# Reading the interface between a minibinder and a metal-binding protein

A cysteine sits where a loop turns into a helix, with only a glycine between it and a second cysteine. It marks the binding site on our target, a metal-binding protein from Pseudomonadota. The site is mostly loops, and a 69-residue minibinder faces it with two helices.

Target sequence: MKPTSVFLLAFLLPALPASAQEIKVHLSPTCGCCKAWVRHLEQAGFTPRVVESSDMAAIKRATGVPDKVQSCHTAVIEGYFVEGHVPASDIRKLLKDRPAALGLAVPDMPVGSPGMEVPGVTPDKFETLLVSAGGQTVVYGKH

Starting binder: GSPEAQAAIEREFKRFMKKLKRELRKKRRKEARARGENPPEDVELTEADLAFMAQWGQSKMEFLQSKYQ

Here is the predicted structure of the unmutated complex.
């Protein structure tokens, strides 16, 4: 009997590009600006998976989105929620930093946020919030 | 909902639609000036602009009704 020598080569397989990450997006089928935000994510290299809902309030409760930061659509990526018209750049920063938080939010529907643009017109200022357990928020991105 | 909730929905919806109309007019004035024109502040919106307002208005109303439920 010959001894079997197992050569332990811990070489990593090529990881998928971060830009190919799947993001689940819950939206109402009649929400046009929500669908425009999905296109913003596609253009930024994410892979959105749309799940239509007739009861977005139930989705937000199940996801744990605090009332004060809610918007029209709710997304989930790698255990974080992404509430509303969050710029793709802030989602990338979130996934790089991996903070101890529940997710990101752009409350309401600010005119000029991703999916709410008026082409050729300067967007209104808005902020992306980092949402922590207990509903505390801090500014994560200024736009 | 309550009368307070309905009043809040109406107030927030009106504010949103006024802001959206202002931004679309800003765009139309900018385009007209680029053509060498002197457009009024209340420049006429296109049919496409009005359809855009209706679509975003629907999304906003659905959100507000859920928010104040």

All structures and binding outcomes here are computed predictions, not measurements. Every change is made in the binder, and each variant is compared with the parent sequence, meaning the best design so far.

## The second helix and the target's cysteines

Problem. Gln58 only grazes the target's Thr30. With alanine in place of Gln58, does binding go down?

Solution. No, predicted binding stays about level, and the parent sequence stands. Ala58 makes no lasting contact, which suggests the glutamine contributes little here.

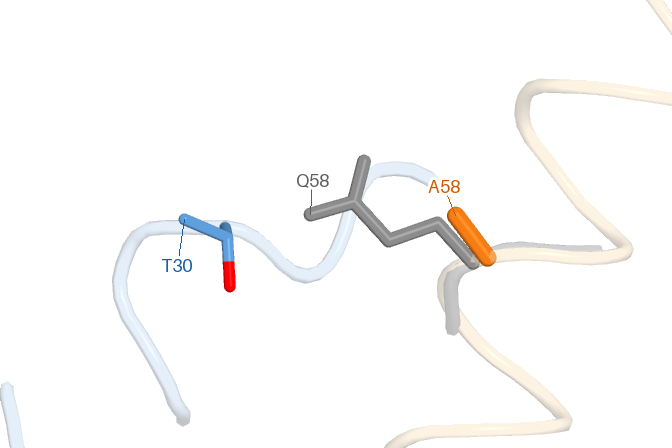
Alanine in place of Gln58 near target Thr30, with the old side chain gray, the new one orange and the target blue. Only one of the repeated predictions is pictured each time, with dashes for its possible hydrogen bonds; the text follows the consensus of the predictions, so the two can differ.

Problem. Consider glutamine in place of Lys30 and histidine in place of Ser59. The lysine hydrogen-bonds to the backbone of target Gly120, while the serine touches target Cys31 and bonds to the backbone of Gly32. Does the pair raise, lower or preserve binding?

Solution. It lowers predicted binding sharply and is dropped. The binder can no longer be placed reliably on the target. Histidine may be too bulky for the serine's spot, but neither change is tested alone.

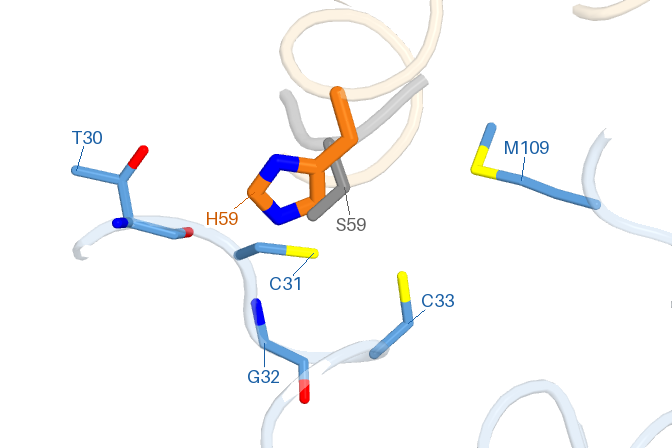
Histidine in place of Ser59, with target Cys31, Gly32 and Cys33.

Problem. Glu62 hydrogen-bonds to target Ser28 and Thr30, and Phe63 nestles among target Gln70, Ser71, Cys72, Asp108 and Met109. Should we expect isoleucine in place of each to leave binding intact, or alter it?

Solution. Alter it, much for the worse in the prediction, so neither is kept. Ile62 touches target Ser28 and Cys72 without hydrogen bonds, and Ile63 misses target Gln70. Isoleucine branches close to the backbone and may fit this helix poorly at either position.

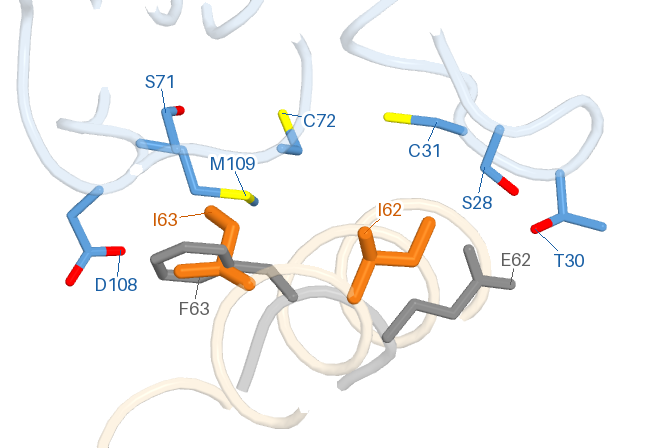
Isoleucine in place of both Glu62 and Phe63, with target Ser28, Thr30, Cys72 and Met109.

Problem. What would you expect from leucine in place of Glu62 alone, the partner of target Ser28 and Thr30?

Solution. Expect roughly unchanged binding; the parent sequence stays. Leu62 rests against target Thr30. The glutamate's hydrogen bonds seem dispensable, which casts suspicion on position 63 in the previous variant.

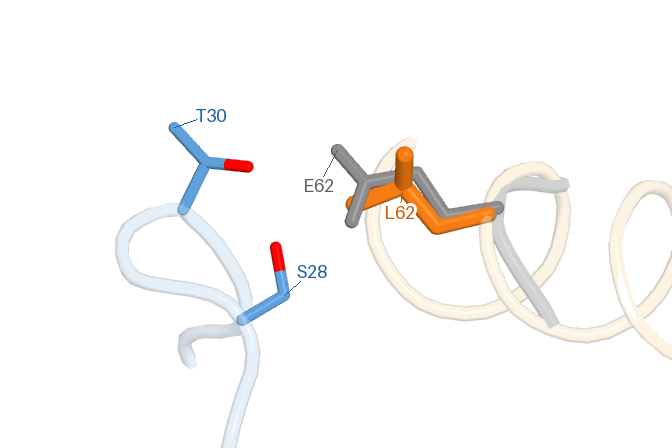
Leucine in place of Glu62, with target Ser28 and Thr30.

## The first helix and the target's Asp124

Problem. Glu23 lies against target Val111, near the similarly charged Asp124. With lysine in place of Glu23, does binding go down?

Solution. No, predicted binding goes up instead, and this becomes the parent sequence. Lys23 forms a salt bridge with target Asp124, hydrogen-bonds to the backbone of Thr122 and lies along Val111 and Val121. Turning repulsion into attraction is the likely reason, with lysine's long hydrocarbon stem suiting the valines.

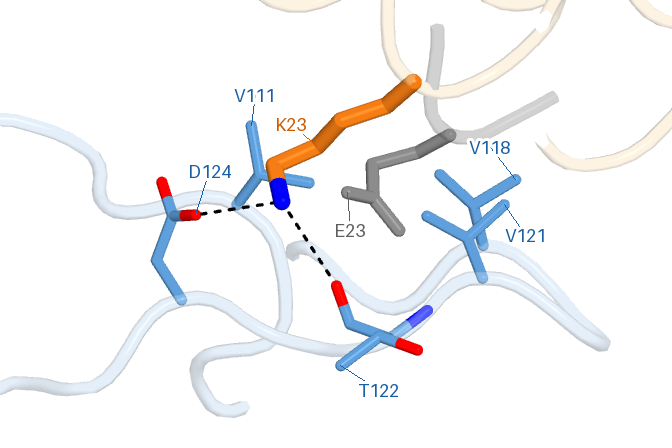
Lysine in place of Glu23, with target Val111, Val121, Thr122 and Asp124.

Problem. Consider leucine in place of Phe16, which touches target Met116, and alanine in place of Lys23, with the contacts just described. Does this raise, lower or preserve binding?

Solution. It lowers modelled binding greatly and is set aside. Leu16 has no steady partner, and Ala23 retains only target Val121. The lost salt bridge probably matters, though the missing ring may share the blame.

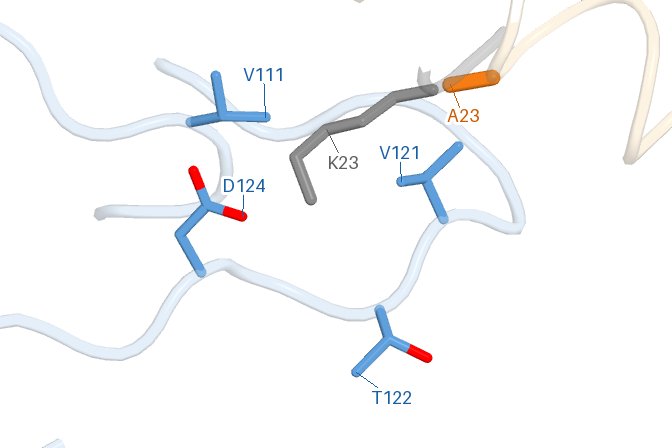
Alanine in place of Lys23, with target Val121, Thr122 and Asp124.

Problem. Leu20 has no consistent contact with the target, while Gln55, on the second helix, touches target Gly32. Should phenylalanine in place of Leu20 and threonine in place of Gln55 leave binding intact, or shift it?

Solution. They leave predicted binding essentially intact and are not kept. Phe20 reaches target Val118, while Thr55 only brushes Gly32. A small gain may offset a small loss, or neither may matter.

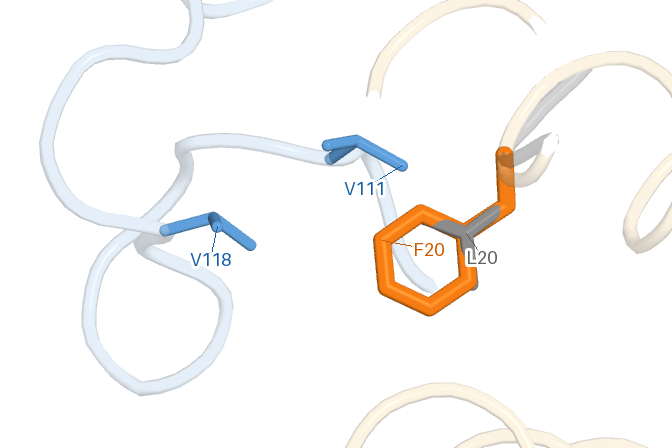
Phenylalanine in place of Leu20, with target Val111 and Val118.

Problem. Lys19 forms a salt bridge with target Asp124. What would you expect from glutamate in place of Lys19?

Solution. Expect about the same binding, so Lys19 stays. Glu19 makes no stable contact. The binder's Lys23 also pairs with that aspartate, which may explain why the reversal is tolerated.

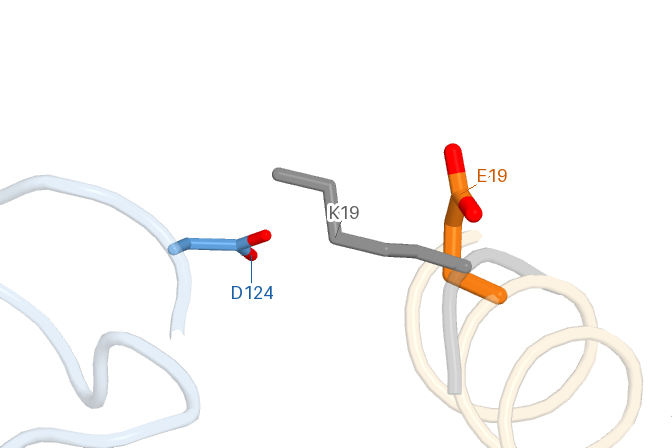
Glutamate in place of Lys19, with target Asp124.

## Around the target's Met109 and Cys31

Problem. Lys60 forms a salt bridge with target Asp108 and touches Met109; Phe63 meets both, plus target Gln70, Ser71 and Cys72. With glutamine in place of Lys60 and valine in place of Phe63, does binding go down?

Solution. Yes, predicted binding falls steeply, and the parent sequence stands. Gln60 keeps only target Met109, and Val63 only Ser71 and Cys72. Valine is plausibly too short to span this patch, although the salt bridge disappears at the same time.

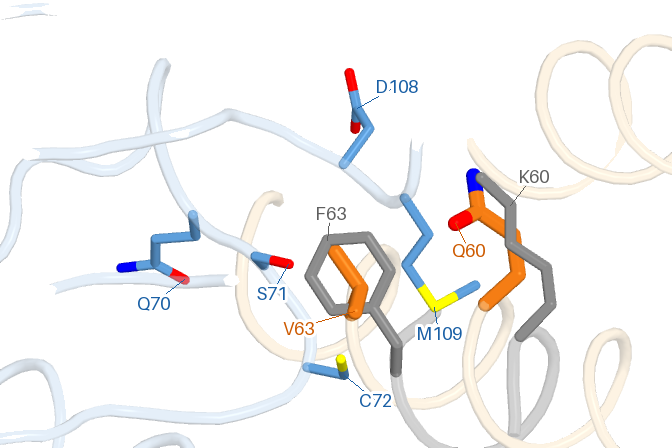
Glutamine in place of Lys60 and valine in place of Phe63, with target Gln70, Cys72, Asp108 and Met109.

Problem. Consider leucine in place of Lys27 and aspartate in place of Ser59. The lysine touches target Val121 and hydrogen-bonds to the backbone of Pro119; the serine meets target Cys31 and Gly32. Is binding raised, lowered or preserved?

Solution. Raised, by prediction, and both changes enter the parent sequence. Leu27 lies against target Gly120 and Val121. Asp59 touches target Cys31 and Cys33 and hydrogen-bonds to the backbone of Gly32 and Cys33. Those last two begin a helix, where exposed amide groups generally welcome a negative charge. That is a plausible reason, but the leucine could also be responsible.

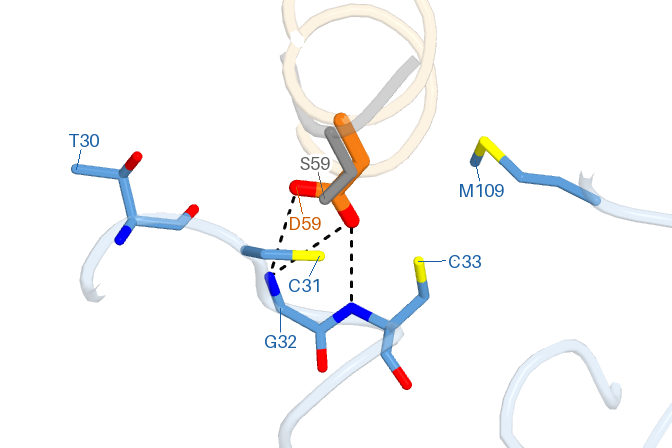
Aspartate in place of Ser59, with target Cys31, Gly32 and Cys33.

Problem. Should we expect valine in place of Lys60, the partner of target Asp108 and Met109, to leave binding intact or alter it?

Solution. Expect it to remain about intact; the change is not adopted. Val60 still touches target Met109, and the binder's Lys67 takes over the salt bridge with Asp108, perhaps compensating.

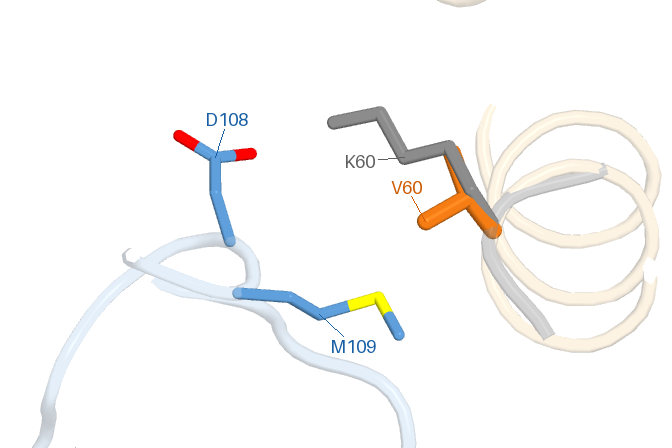
Valine in place of Lys60, with target Asp108 and Met109.

## The second helix along the target's long loop

Problem. Phe52 rests on target Val118 and Pro119. What would you expect from valine in place of Phe52?

Solution. Expect stronger binding, probably; this variant becomes the parent sequence. Yet Val52 scarcely reaches target Val118, so the contacts do not explain the gain.

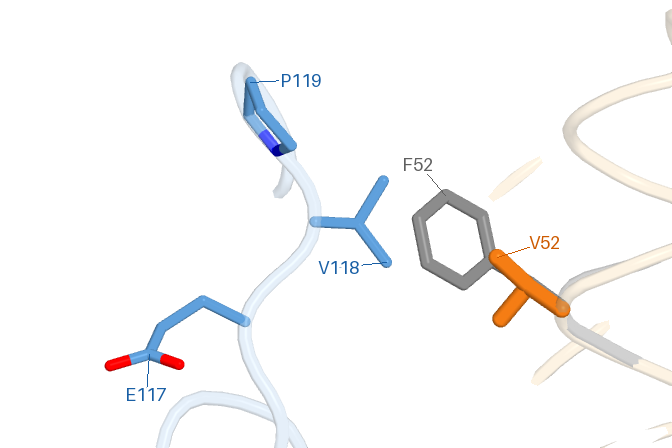
Valine in place of Phe52, with target Glu117, Val118 and Pro119.

Problem. Val52 skims target Val118, and Trp56 covers target Val111, Met116, Glu117 and Val118. With threonine in place of Val52 and phenylalanine in place of Trp56, does binding go down?

Solution. No, computed binding stays about level, and the parent sequence holds. Thr52 touches target Val118, and Phe56 retains Met116 and Val118. The binder's Phe16 and Leu20 now meet target Val111, possibly making up for the smaller ring.

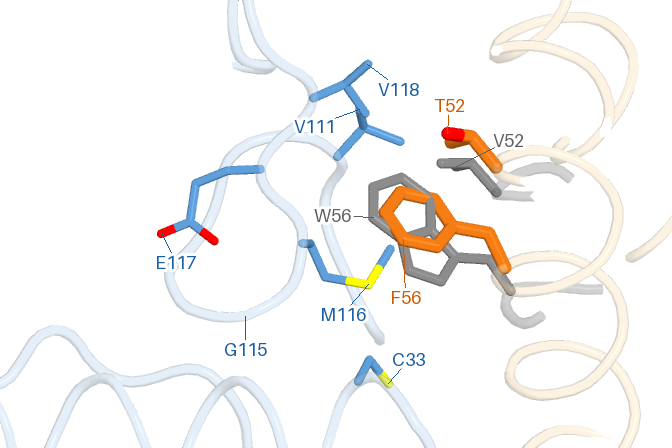
Threonine in place of Val52 and phenylalanine in place of Trp56, with target Val111, Met116 and Val118.

Problem. Consider leucine in place of Phe63, whose ring spans target Gln70, Ser71, Cys72, Asp108 and Met109. Does it raise, lower or preserve binding?

Solution. It roughly preserves predicted binding, and Phe63 stays. Leu63 keeps all those partners except Gln70, so a ring seems unnecessary. Isoleucine reaches the same residues in the earlier double change, so that loss may reflect side-chain shape or the accompanying Ile62.

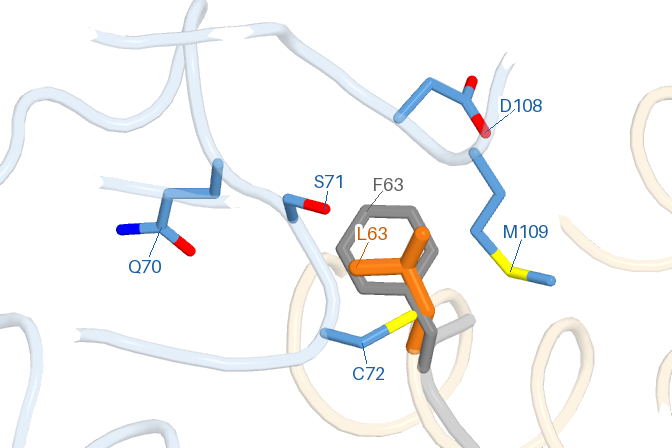
Leucine in place of Phe63, with target Gln70, Ser71, Cys72, Asp108 and Met109.

Problem. Val52 grazes target Val118, and Lys60 engages target Asp108 and Met109. Should isoleucine in place of Val52 and glutamate in place of Lys60 leave binding intact, or shift it?

Solution. They leave modelled binding much as it is and are not carried forward. Ile52 rests on target Val118, and Glu60 keeps Met109 without the salt bridge. Charge at position 60 appears to matter little.

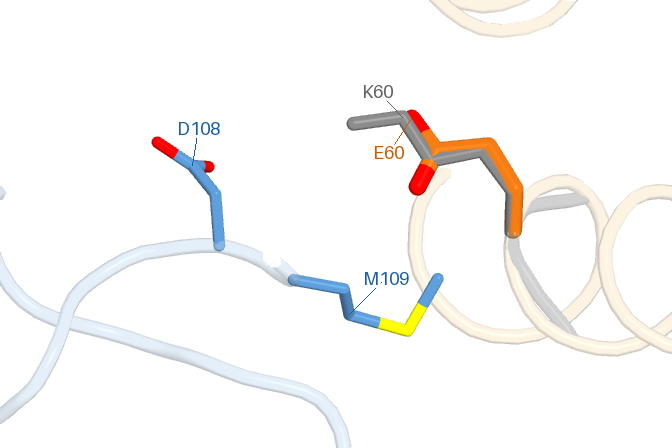
Glutamate in place of Lys60, with target Asp108 and Met109.

Problem. What would you expect from tyrosine in place of Val52, at the edge of target Val118, with leucine in place of Trp56, which covers target Val111 and Met116 through Val118?

Solution. Expect little difference in binding; neither is kept. Tyr52 reaches target Val118 and Pro119, while Leu56 holds only Met116. One ring may compensate for the other, so we cannot conclude that position 52 must be small.

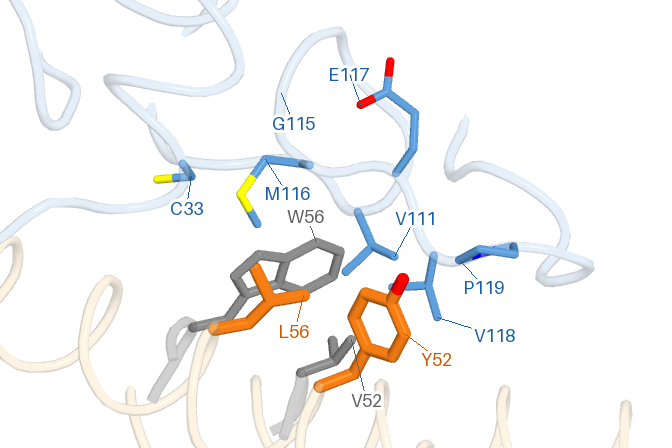
Tyrosine in place of Val52 and leucine in place of Trp56, with target Met116, Val118 and Pro119.

Problem. With isoleucine in place of Lys60, which pairs with target Asp108 and touches Met109, does binding go down?

Solution. No, it stays about level in the prediction, and the lysine remains. Ile60 touches target Met109, as every residue tried here does, again suggesting that the salt bridge is optional.

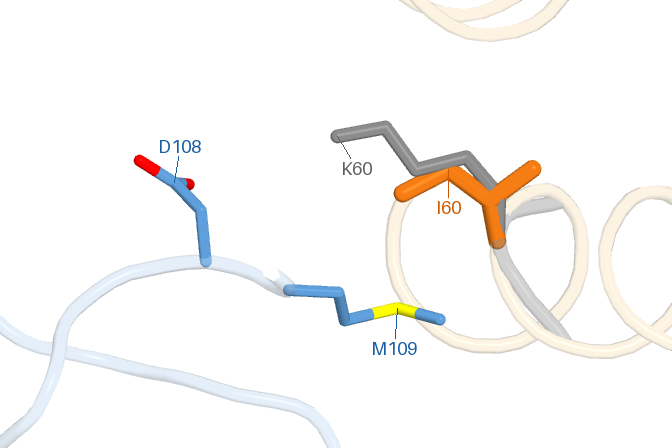
Isoleucine in place of Lys60, with target Asp108 and Met109.

## The first helix and the target's Val121

Problem. Consider phenylalanine in place of Leu27, which lies against target Gly120 and Val121. Does it raise, lower or preserve binding?

Solution. It roughly preserves predicted binding, and Leu27 stays. Phe27 meets the same residues, so its extra bulk apparently adds little.

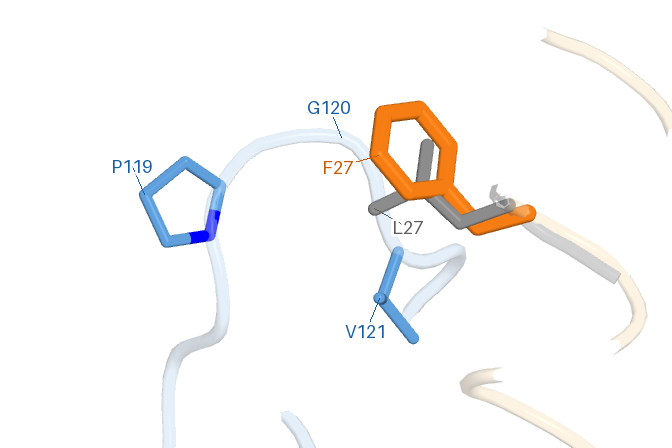
Phenylalanine in place of Leu27, with target Pro119, Gly120 and Val121.

## The whole interface

The best design carries lysine in place of Glu23, leucine in place of Lys27, valine in place of Phe52 and aspartate in place of Ser59. It is predicted to bind far better than the starting binder, and its interface is modelled with confidence.

Final binder: GSPEAQAAIEREFKRFMKKLKRKLRKLRRKEARARGENPPEDVELTEADLAVMAQWGQDKMEFLQSKYQ

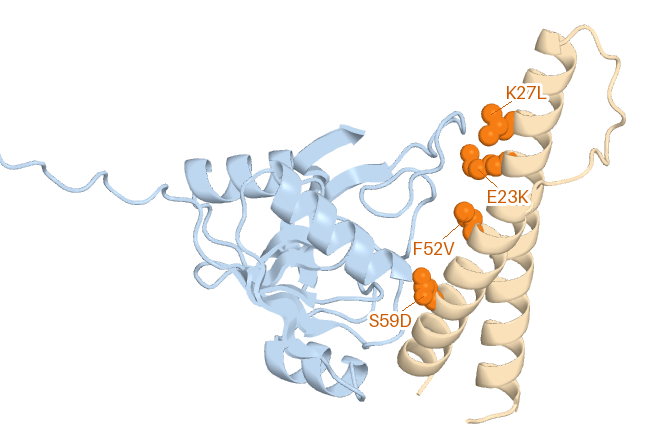
The final complex, with the target pale blue, the binder pale orange and side chains that differ from the start as orange spheres.

What, then, does this target want? The predictions most clearly favor lysine at binder position 23, where it meets target Asp124 and the nearby valines. They also favor aspartate at 59, against the backbone of target Gly32 and Cys33, together with a hydrophobic residue at 27, although that gain belongs to the pair. At 63 they favor phenylalanine or leucine, reaching from target Cys72 to Met109.

The binder's Phe16 and Trp56 cover target Met116, and smaller hydrophobic residues are tolerated at 56 alongside changes at 52. Valine is favored over phenylalanine at 52 for unclear reasons. Positions 19, 58 and 60 are forgiving, and 62 accepts leucine.

The predictions argue against a negative charge at 23. From paired changes only, they also warn against histidine at 59 with glutamine at 30, shrinking 16 and 23 together, and isoleucine or valine at 63.